# Mutating a minibinder against a bacterial AMP-binding enzyme domain

The target is a bacterial AMP-binding enzyme C-terminal domain-containing protein, possibly just one domain of it.

Target sequence: MLTDGWFHTGDIGYLDEDGFLFLVDRAKDMVLRSGENVYCAEVEAAIYEHPAVAEAAVFAVPDERHGEVVGVAVVLLPDAELTAADLQAHTRTLIAGFKVPEHVWFRDESLPRNANGKFVKRQLREDLVGTPTAV

Starting binder, 68 residues: SHHYTVKDEDMKIEKWKGSSGRDWYFVLIPLYENGEEVDEFRAVFSKKIYEKVKNMSAAEVIEYLRSL

This is the structural model for those sequences.
């Protein structure tokens, strides 16, 4: 499918000069990072293997360069210590580097859940994106 | 073959400043089936595209962006 200088085989397109579009359609529990699909469940599973992690919710973070990048909100077990760098290094041993969260937020309180016990990721994204991350 | 509905009041276009000083934009539009949110439409785009969509309804934004 070729139209108007756009390449329409995926969710990423560039126009001439300063025009660009990253489009994520059917976005539930997925991050689209530079045309690479990152499924949140795979990233969450890797993070949950770390013994310090009590809760982890992975979601898409808007990004000018990649369209989206991987972000995570993490609650640690009581008295556990873990830096963002240590979490990222752990995760990198288990999954491909582009799937490793670029933004890590550590939270002191349990992550919001709906009545079915699932994390309310849109609320997390709205609350956290644009705030300082742990680096 | 699902039919989604959207709500204009749920659409929020956010303006962000890039490291080069260039404005860029993000939109998230929840998608509904039978009154329940079942998915989302998300896009990141340039100012050039923002100028085209800034006065559109949520349905028009989705249709326009999908056509590019």
């Amino acid at each position: 499918m070729l139209t108007d200088g756009w390449f329409h085989t995926g969710d990423i397109g560039y126009l001439d000069e300063d025009g660009f579009l990253f489009l994520v359609d059917r976005a539930k529990d997925m991050v689209l990072r530079s045309g690479e699909n990152v499924y949140c469940a795979e990233v969450e599973a890797a993070i949950y293997e770390h013994p310090a992690v009590a809760e982890a919710a992975v979601f898409a973070v808007p990004d000018e360069r990649h369209g989206e990048v991987v972000g995570v909100a993490v609650v640690l077990l009581p008295d556990a210590e873990l830096t963002a760098a240590d979490l990222q290094a752990h995760t990198r041993t288990l999954i491909a580097g582009f799937k490793v969260p670029e933004h890590v937020w550590f939270r002191d309180e349990s992550l919001p859940r709906n009545a079915n016990g699932k994390f309310v990721k849109r609320q997390l994204r709205e609350d956290l994106v644009g705030t300082p991350t742990a680096v | 073959s699902h039919h989604y509905t959207v709500k204009d009041e749920d659409m929020k276009i956010e303006k962000w400043k890039g490291s080069s000083g260039r404005d860029w934009y993000f939109v998230l539009i929840p998608l509904y089936e039978n009154g329940e949110e079942v998915d989302e439409f998300r896009a990141v785009f340039s100012k050039k595209i923002y100028e085209k969509v800034k006065n559109m309804s949520a349905a028009e934004v989705i249709e326009y962006l999908r056509s590019l």

The site centres on the target strand from Leu21 to Asp25 and its flanking loops. Nearby lie the target's Pro62, Glu64 and Glu68, and a helix bearing Arg122, Arg125 and Glu126. The binder pairs its third strand with the target strand, backbone to backbone.

Every structure and binding outcome here is computed, and nothing has been measured. Each variant is built on, and compared with, the incumbent, the best design so far. Mutations are always in the binder, and target residues are marked as such.

## Arg22 to Phe, Ser67 to Asp

Problem: Is this variant predicted to bind worse than the incumbent?

Solution: Yes, worse. Arg22, in the second strand, rests on target Phe20 and forms a salt bridge with target Glu64, which phenylalanine cannot do. Ser67, in the last helix, has no lasting target contact. The variant has no reliable placement, so the cause is uncertain, and the starting design stays.

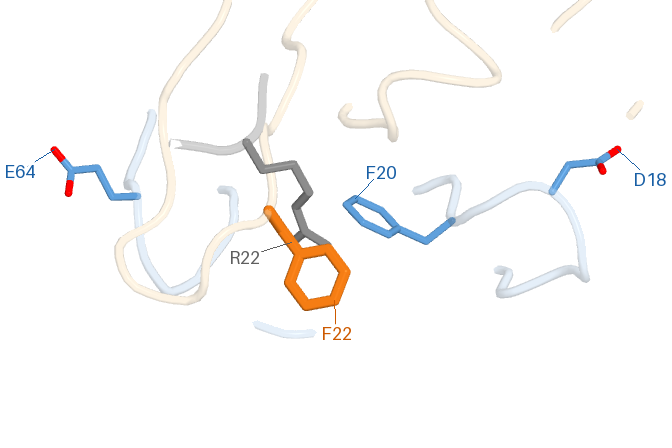
Arg22 to Phe near target Asp18, Phe20 and Glu64, with the old side chain gray, the new one orange and target residues blue. Each close-up shows one of several predicted models, with close polar atoms joined by dashes; the text follows the consensus of the predictions, so the two can differ.

## Glu40 to Tyr, Phe45 to Gln

Problem: What affinity change is expected for this variant?

Solution: A decrease. Both positions lie in the pairing strand, where Glu40 bridges to target Arg125 and Phe45 covers target Leu21. The mutations remove a charge pair and a hydrophobic contact together, and either could matter. No dependable complex emerges, and neither mutation is kept.

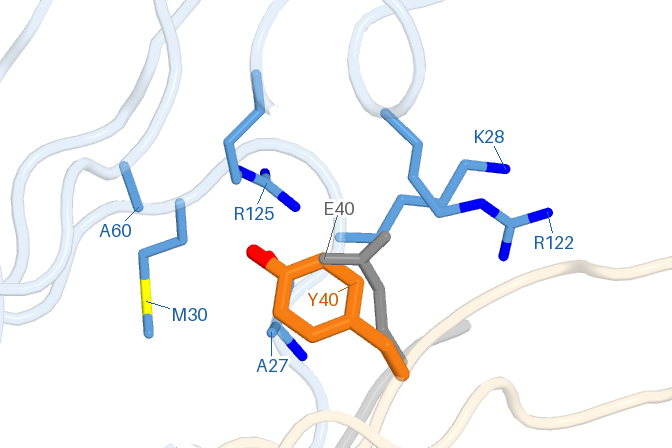
Glu40 to Tyr, laid onto the incumbent's pose, near target Ala27, Arg122 and Arg125.

## Arg22 to Val, Glu40 to Leu

Problem: Evaluate how these mutations affect predicted binding.

Solution: The variant probably underperforms the incumbent. Hydrocarbon side chains cannot maintain the salt bridges to target Glu64 and Arg125, a plausible cost at such charged spots. The model cannot place this binder with confidence, and both mutations are dropped.

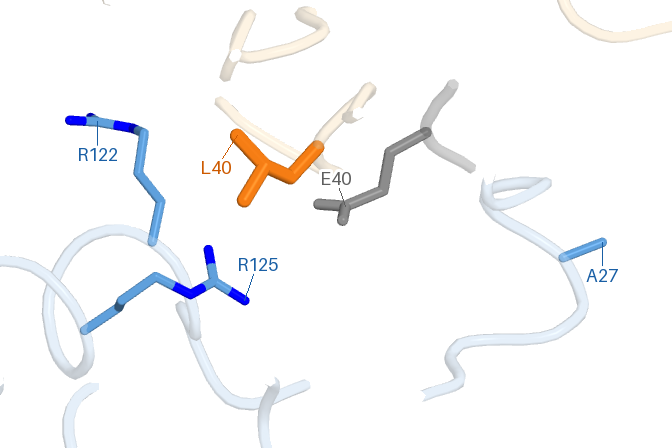
Glu40 to Leu near target Ala27, Arg122 and Arg125.

## Phe26 to Glu, Asp39 to Trp

Problem: Is the modelled binding of this variant worse than the incumbent's?

Solution: Yes, worse. Phe26, in the second strand, leans on target Pro62, while Asp39, in the third, hydrogen-bonds to the backbone of target Ala27 and Lys28. Glutamate seems a poor partner for proline's ring, and tryptophan cannot copy the carboxylate's bonds. The docking is unresolved, and the incumbent stands.

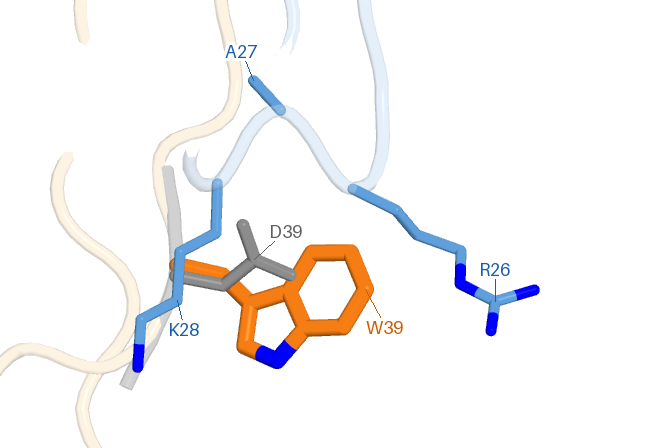
Asp39 to Trp, laid onto the incumbent's pose, near target Arg26, Ala27 and Lys28.

## Arg42 to Met, Lys48 to Asn

Problem: How is this variant's affinity expected to change?

Solution: It decreases. From the pairing strand, Arg42 reaches the backbone of target Ala27 and Met30 and forms a salt bridge with target Glu68. Methionine offers length without that polar tip. Asparagine also removes the charge that Lys48, in the first helix, presents to target Asp16. No clear arrangement results, and both are discarded.

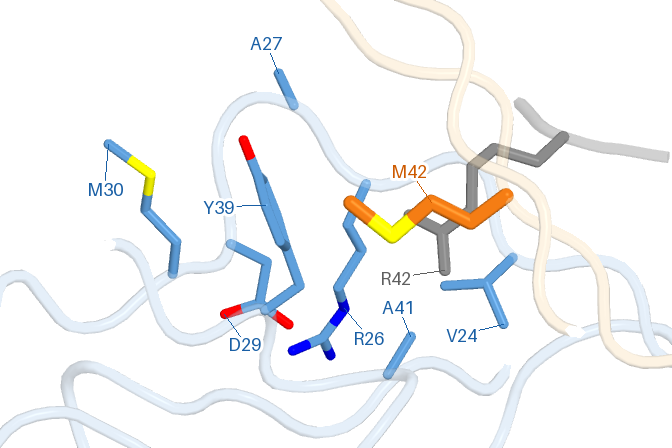
Arg42 to Met near target Val24, Ala27 and Met30.

## Phe41 to Ile, Arg42 to Glu

Problem: Assess this variant's predicted binding against the incumbent's.

Solution: It likely falls short. Isoleucine offers less surface than the Phe41 ring that lies on target Leu23. Glutamate at 42 might suit the nearby target Arg125, but would face a like charge in target Glu68. Without a trustworthy structure these remain inferences, and the incumbent stays.

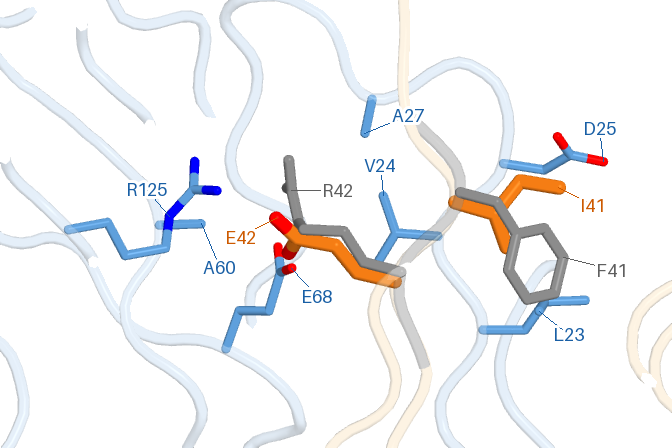
Arg42 to Glu and Phe41 to Ile, laid onto the incumbent's pose, near target Leu23, Glu68 and Arg125.

## Pro30 to Leu, Ala43 to Arg

Problem: Should this variant be expected to bind worse than the incumbent?

Solution: Yes, worse. Pro30, in the second strand, touches target Arg122, and Ala43, in the third, fits against target Leu23. A long, charged arginine may crowd that nonpolar contact, though leucine could also disturb its own strand. The binder's position is uncertain, and neither mutation is retained.

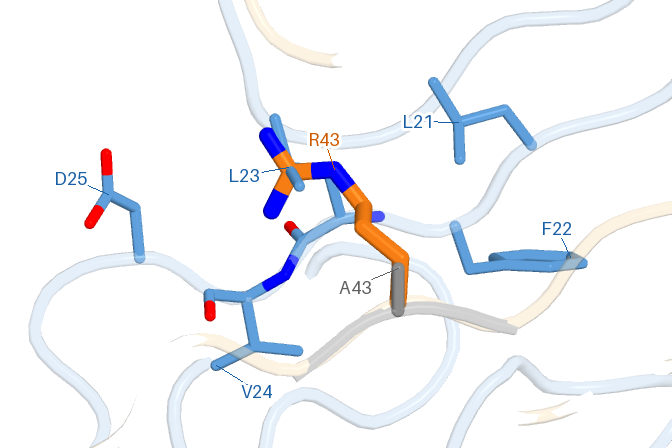
Ala43 to Arg, laid onto the incumbent's pose, near target Leu21, Phe22 and Leu23.

## Glu14 to Phe, Val44 to Ser

Problem: What affinity change is expected for this variant?

Solution: A large increase. Glu14, in the first strand, has no persistent contact, whereas Phe14 lies against target Glu126. Replacing an acid near another acid with a broad ring plausibly helps. In the pairing strand, Ser44 keeps the backbone bond to target Phe22 but gives up valine's packing against target Phe22, Pro62 and Gly67.

The binder also shifts. Lys12 meets target Glu126, and Trp16 moves from target Val129 to Pro62 and Asp63. Trp24 leaves target Pro62, and Arg22 loses its bridge to target Glu64, so that bridge is evidently dispensable here. The smaller serine may allow this reseating, but credit cannot be divided. Both mutations enter the new incumbent.

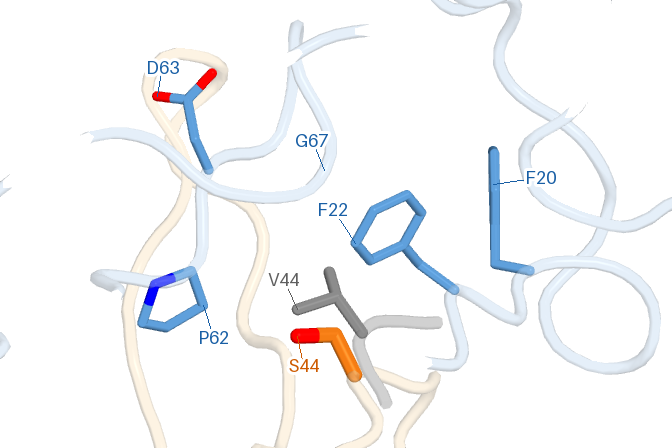
Val44 to Ser near target Phe20, Phe22, Pro62 and Gly67.

## Arg42 to Gln, Arg66 to Ala

Problem: Evaluate the predicted effect of these mutations on binding.

Solution: The variant probably underperforms the incumbent by a wide margin. Arg42 still engages target Glu68, and Arg66, in the last helix, pairs with target Asp25. Neutral, shorter replacements can form neither salt bridge. No convincing complex appears, and both arginines stay.

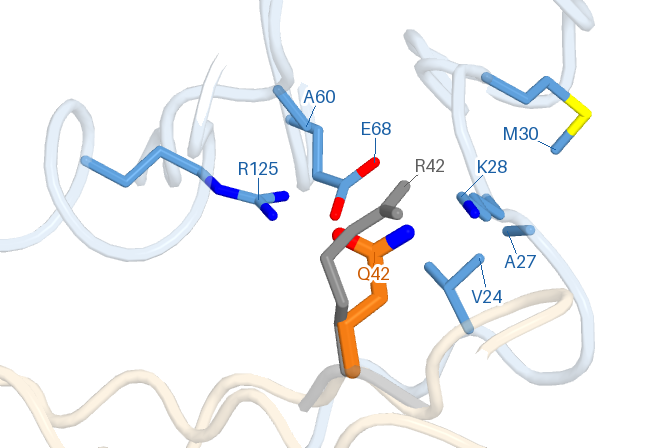
Arg42 to Gln, laid onto the incumbent's pose, near target Ala27, Met30 and Glu68.

## Ser20 to Asn, Leu65 to Gln

Problem: Is this variant predicted to bind worse than the incumbent?

Solution: Yes, much worse. Ser20, in a loop, hydrogen-bonds to target Glu64 through both backbone and side chain, a geometry asparagine may not reproduce. Leu65, in the last helix, only grazes target Leu21 and Leu23, but a polar replacement might unsettle the binder's own packing. The placement is unreliable, and both are dropped.

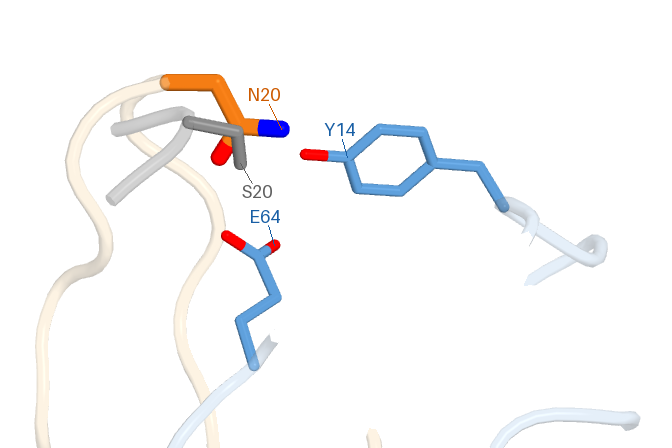
Ser20 to Asn, laid onto the incumbent's pose, near target Tyr14 and Glu64.

## Phe26 to Ser, Lys48 to Phe

Problem: How is this variant's affinity expected to change?

Solution: It decreases sharply. Ser26 loses the ring's contact with target Pro62. Phe48 merely brushes target Asp18, with which Lys48 forms a salt bridge in the incumbent. The binder shifts, bringing Leu65 onto target Leu23 but parting Lys12, Trp16 and Glu40 from target Glu126, Glu64 and Lys28, respectively. Either mutation could drive this, and neither is kept.

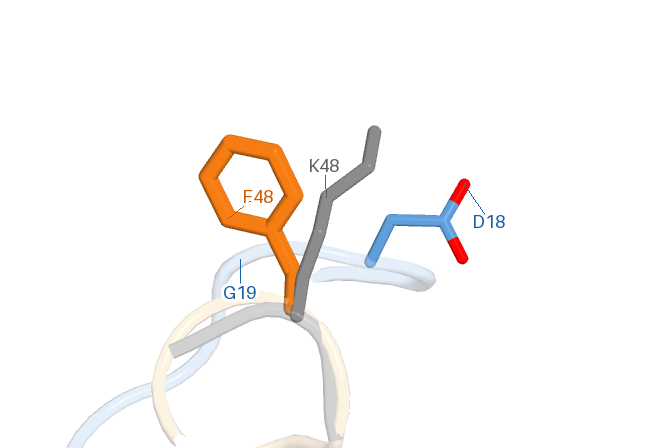
Lys48 to Phe near target Asp18 and Gly19, with the old binder laid onto the new pose.

## Asp39 to Asn, Glu40 to Lys

Problem: Assess this variant's predicted binding against the incumbent's.

Solution: It likely falls far short. These neighbouring acids face a basic patch that includes target Arg26, Lys28 and Arg125. Neutralising one and reversing the other probably trades attraction for repulsion. The model finds no secure docking, and the incumbent holds.

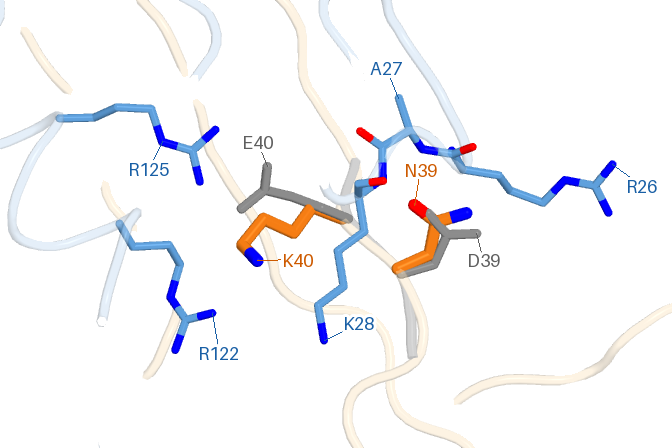
Glu40 to Lys and Asp39 to Asn, laid onto the incumbent's pose, near target Arg26, Lys28 and Arg125.

## Lys12 to Gln, Phe41 to Pro

Problem: Is the modelled binding of this variant worse than the incumbent's?

Solution: Yes, far worse. Phe41 now spans target Leu23 and Asp25. Proline removes that aromatic surface and lacks a backbone NH, so it may distort the pairing strand. With no credible complex, the effect of glutamine on the first strand's contact with target Glu126 is unknown. Both are discarded.

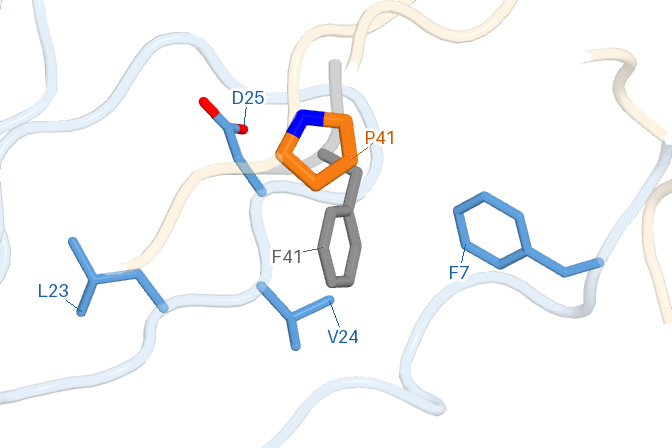
Phe41 to Pro near target Phe7, Leu23, Val24 and Asp25.

## Val38 to Trp, Arg42 to Met

Problem: What affinity change is expected for this variant?

Solution: A large decrease. Val38, in the third strand, only skims target Lys28, and whether tryptophan fits is unclear because the docking is unresolved. Methionine at 42 fares poorly with a second partner mutation, pointing toward the loss of arginine's polar bonds. The incumbent remains.

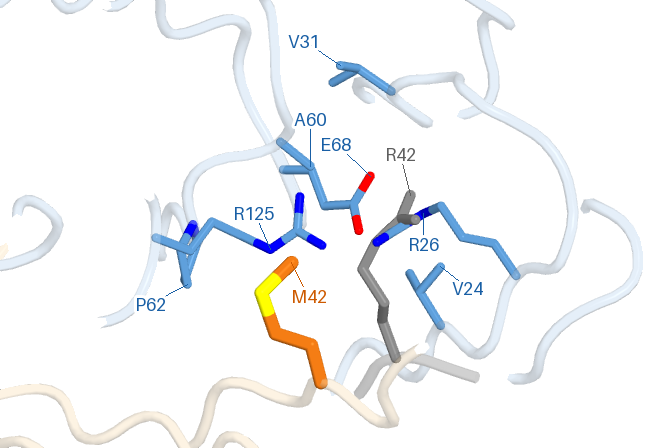
Arg42 to Met near target Val24, Glu68 and Arg125.

## Phe41 to Leu, Ser44 to Asn

Problem: Evaluate how these mutations affect predicted binding.

Solution: The variant probably underperforms the incumbent badly. Leucine lacks the flat ring that covers target Leu23, and asparagine adds polar bulk where Ser44 pairs with target Phe22. Either could disturb the close strand pairing, but no reliable structure shows which. Neither is carried forward.

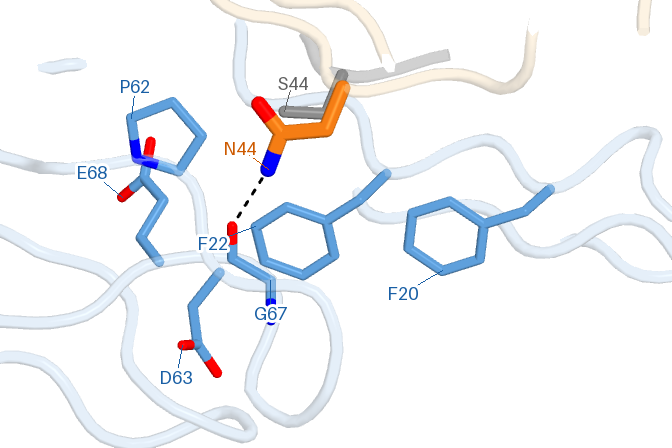
Ser44 to Asn near target Phe20, Phe22 and Pro62.

## Lys12 to Ser, Phe26 to Tyr

Problem: Should this variant be expected to bind worse than the incumbent?

Solution: No, it is predicted to bind much better. Tyr26 preserves the ring on target Pro62 and adds a hydrogen bond to target Glu68. Ser12 retains contact with target Glu126 and hydrogen-bonds to it, which Lys12 does not. Glu40 also gains a salt bridge with target Arg122 while leaving target Lys28. Both new hydroxyls plausibly help by meeting carboxylates, though neither is tested alone. This variant becomes the incumbent.

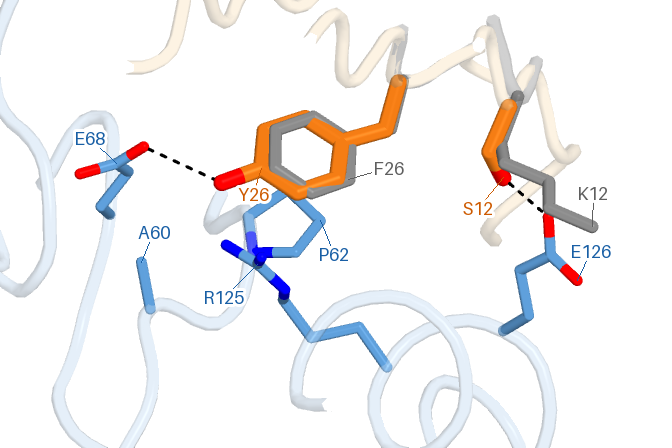
Phe26 to Tyr and Lys12 to Ser near target Pro62, Glu68 and Glu126.

## Trp24 to Ile, Glu40 to Leu

Problem: How is this variant's affinity expected to change?

Solution: It decreases steeply. In the second strand, Ile24 still touches target Phe20 and Glu64 but lacks tryptophan's hydrogen bond to the latter. Leu40 rests against target Lys28, losing the salt bridges to target Arg122 and Arg125 and the backbone bonds to target Arg26 and Ala27. Packing apparently cannot replace these polar contacts, and both mutations are dropped.

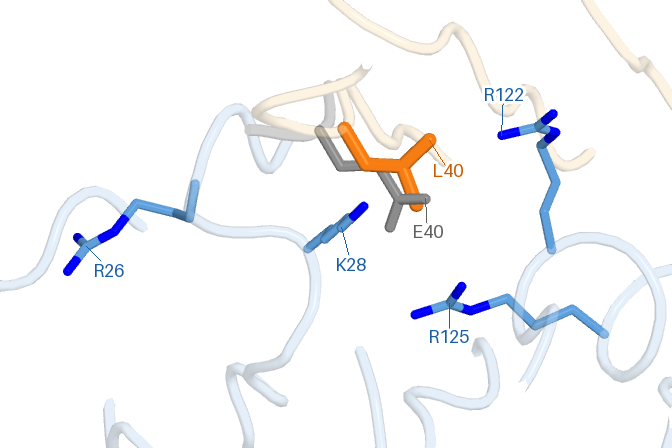
Glu40 to Leu near target Arg26, Lys28, Arg122 and Arg125.

## Tyr32 to Arg, Arg42 to Lys

Problem: Assess this variant's predicted binding against the incumbent's.

Solution: It likely falls far short. Lysine keeps the charge at 42 but lacks the broad guanidinium group that can bond to target Ala27, Met30 and Glu68 together. Tyr32, in the second strand, lightly touches target Arg122, so arginine there could add repulsion. The placement is uncertain, and the incumbent stays.

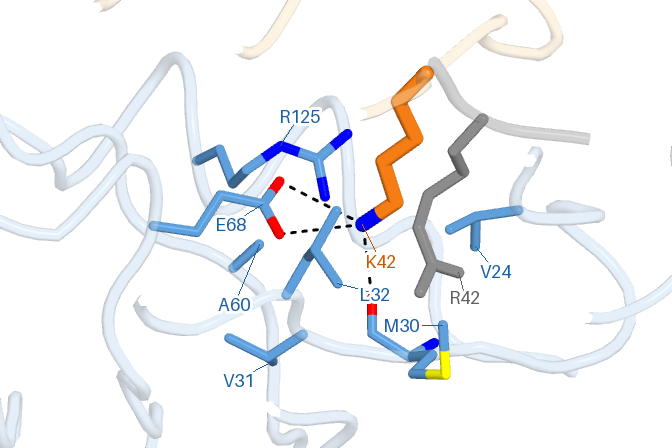
Arg42 to Lys near target Val24, Met30 and Glu68.

## The resulting design

The best design carries Lys12 to Ser, Glu14 to Phe, Phe26 to Tyr and Val44 to Ser. Its interface is confidently modelled, and it is predicted to bind far better than the starting binder.

Final sequence: SHHYTVKDEDMSIFKWKGSSGRDWYYVLIPLYENGEEVDEFRASFSKKIYEKVKNMSAAEVIEYLRSL

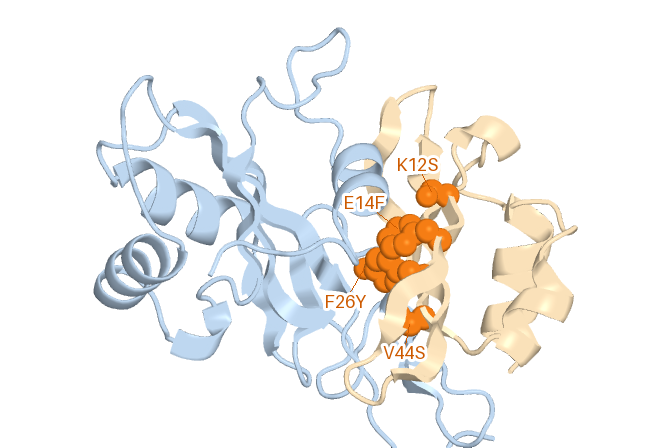
The final complex, with the target pale blue, the binder pale orange and side chains that differ from the start as orange spheres.

## What this target wants

Because every variant pairs mutations, preferences at single positions are inferences. The predictions favor an intact pairing strand, with Asp39 and Glu40 facing the target's basic patch and Arg42 reaching target Glu68 and the nearby backbone. Along the same strand they favor Phe41 and a small Ala43 on target Leu23, a compact serine at 44, and Phe45 on target Leu21.

Around this core, they favor rings on target Pro62 and the target helix, as supplied by Trp16, Tyr26 and Phe14. Hydrogen-bond donors suit the target's acids: Ser12 for target Glu126, Ser20 and Trp24 for target Glu64, and Tyr26 for target Glu68.

The predictions argue against removing the acids at 39 and 40, replacing Arg42 even with lysine, losing the ring at 26 or 41, and putting proline or extra bulk into the pairing strand.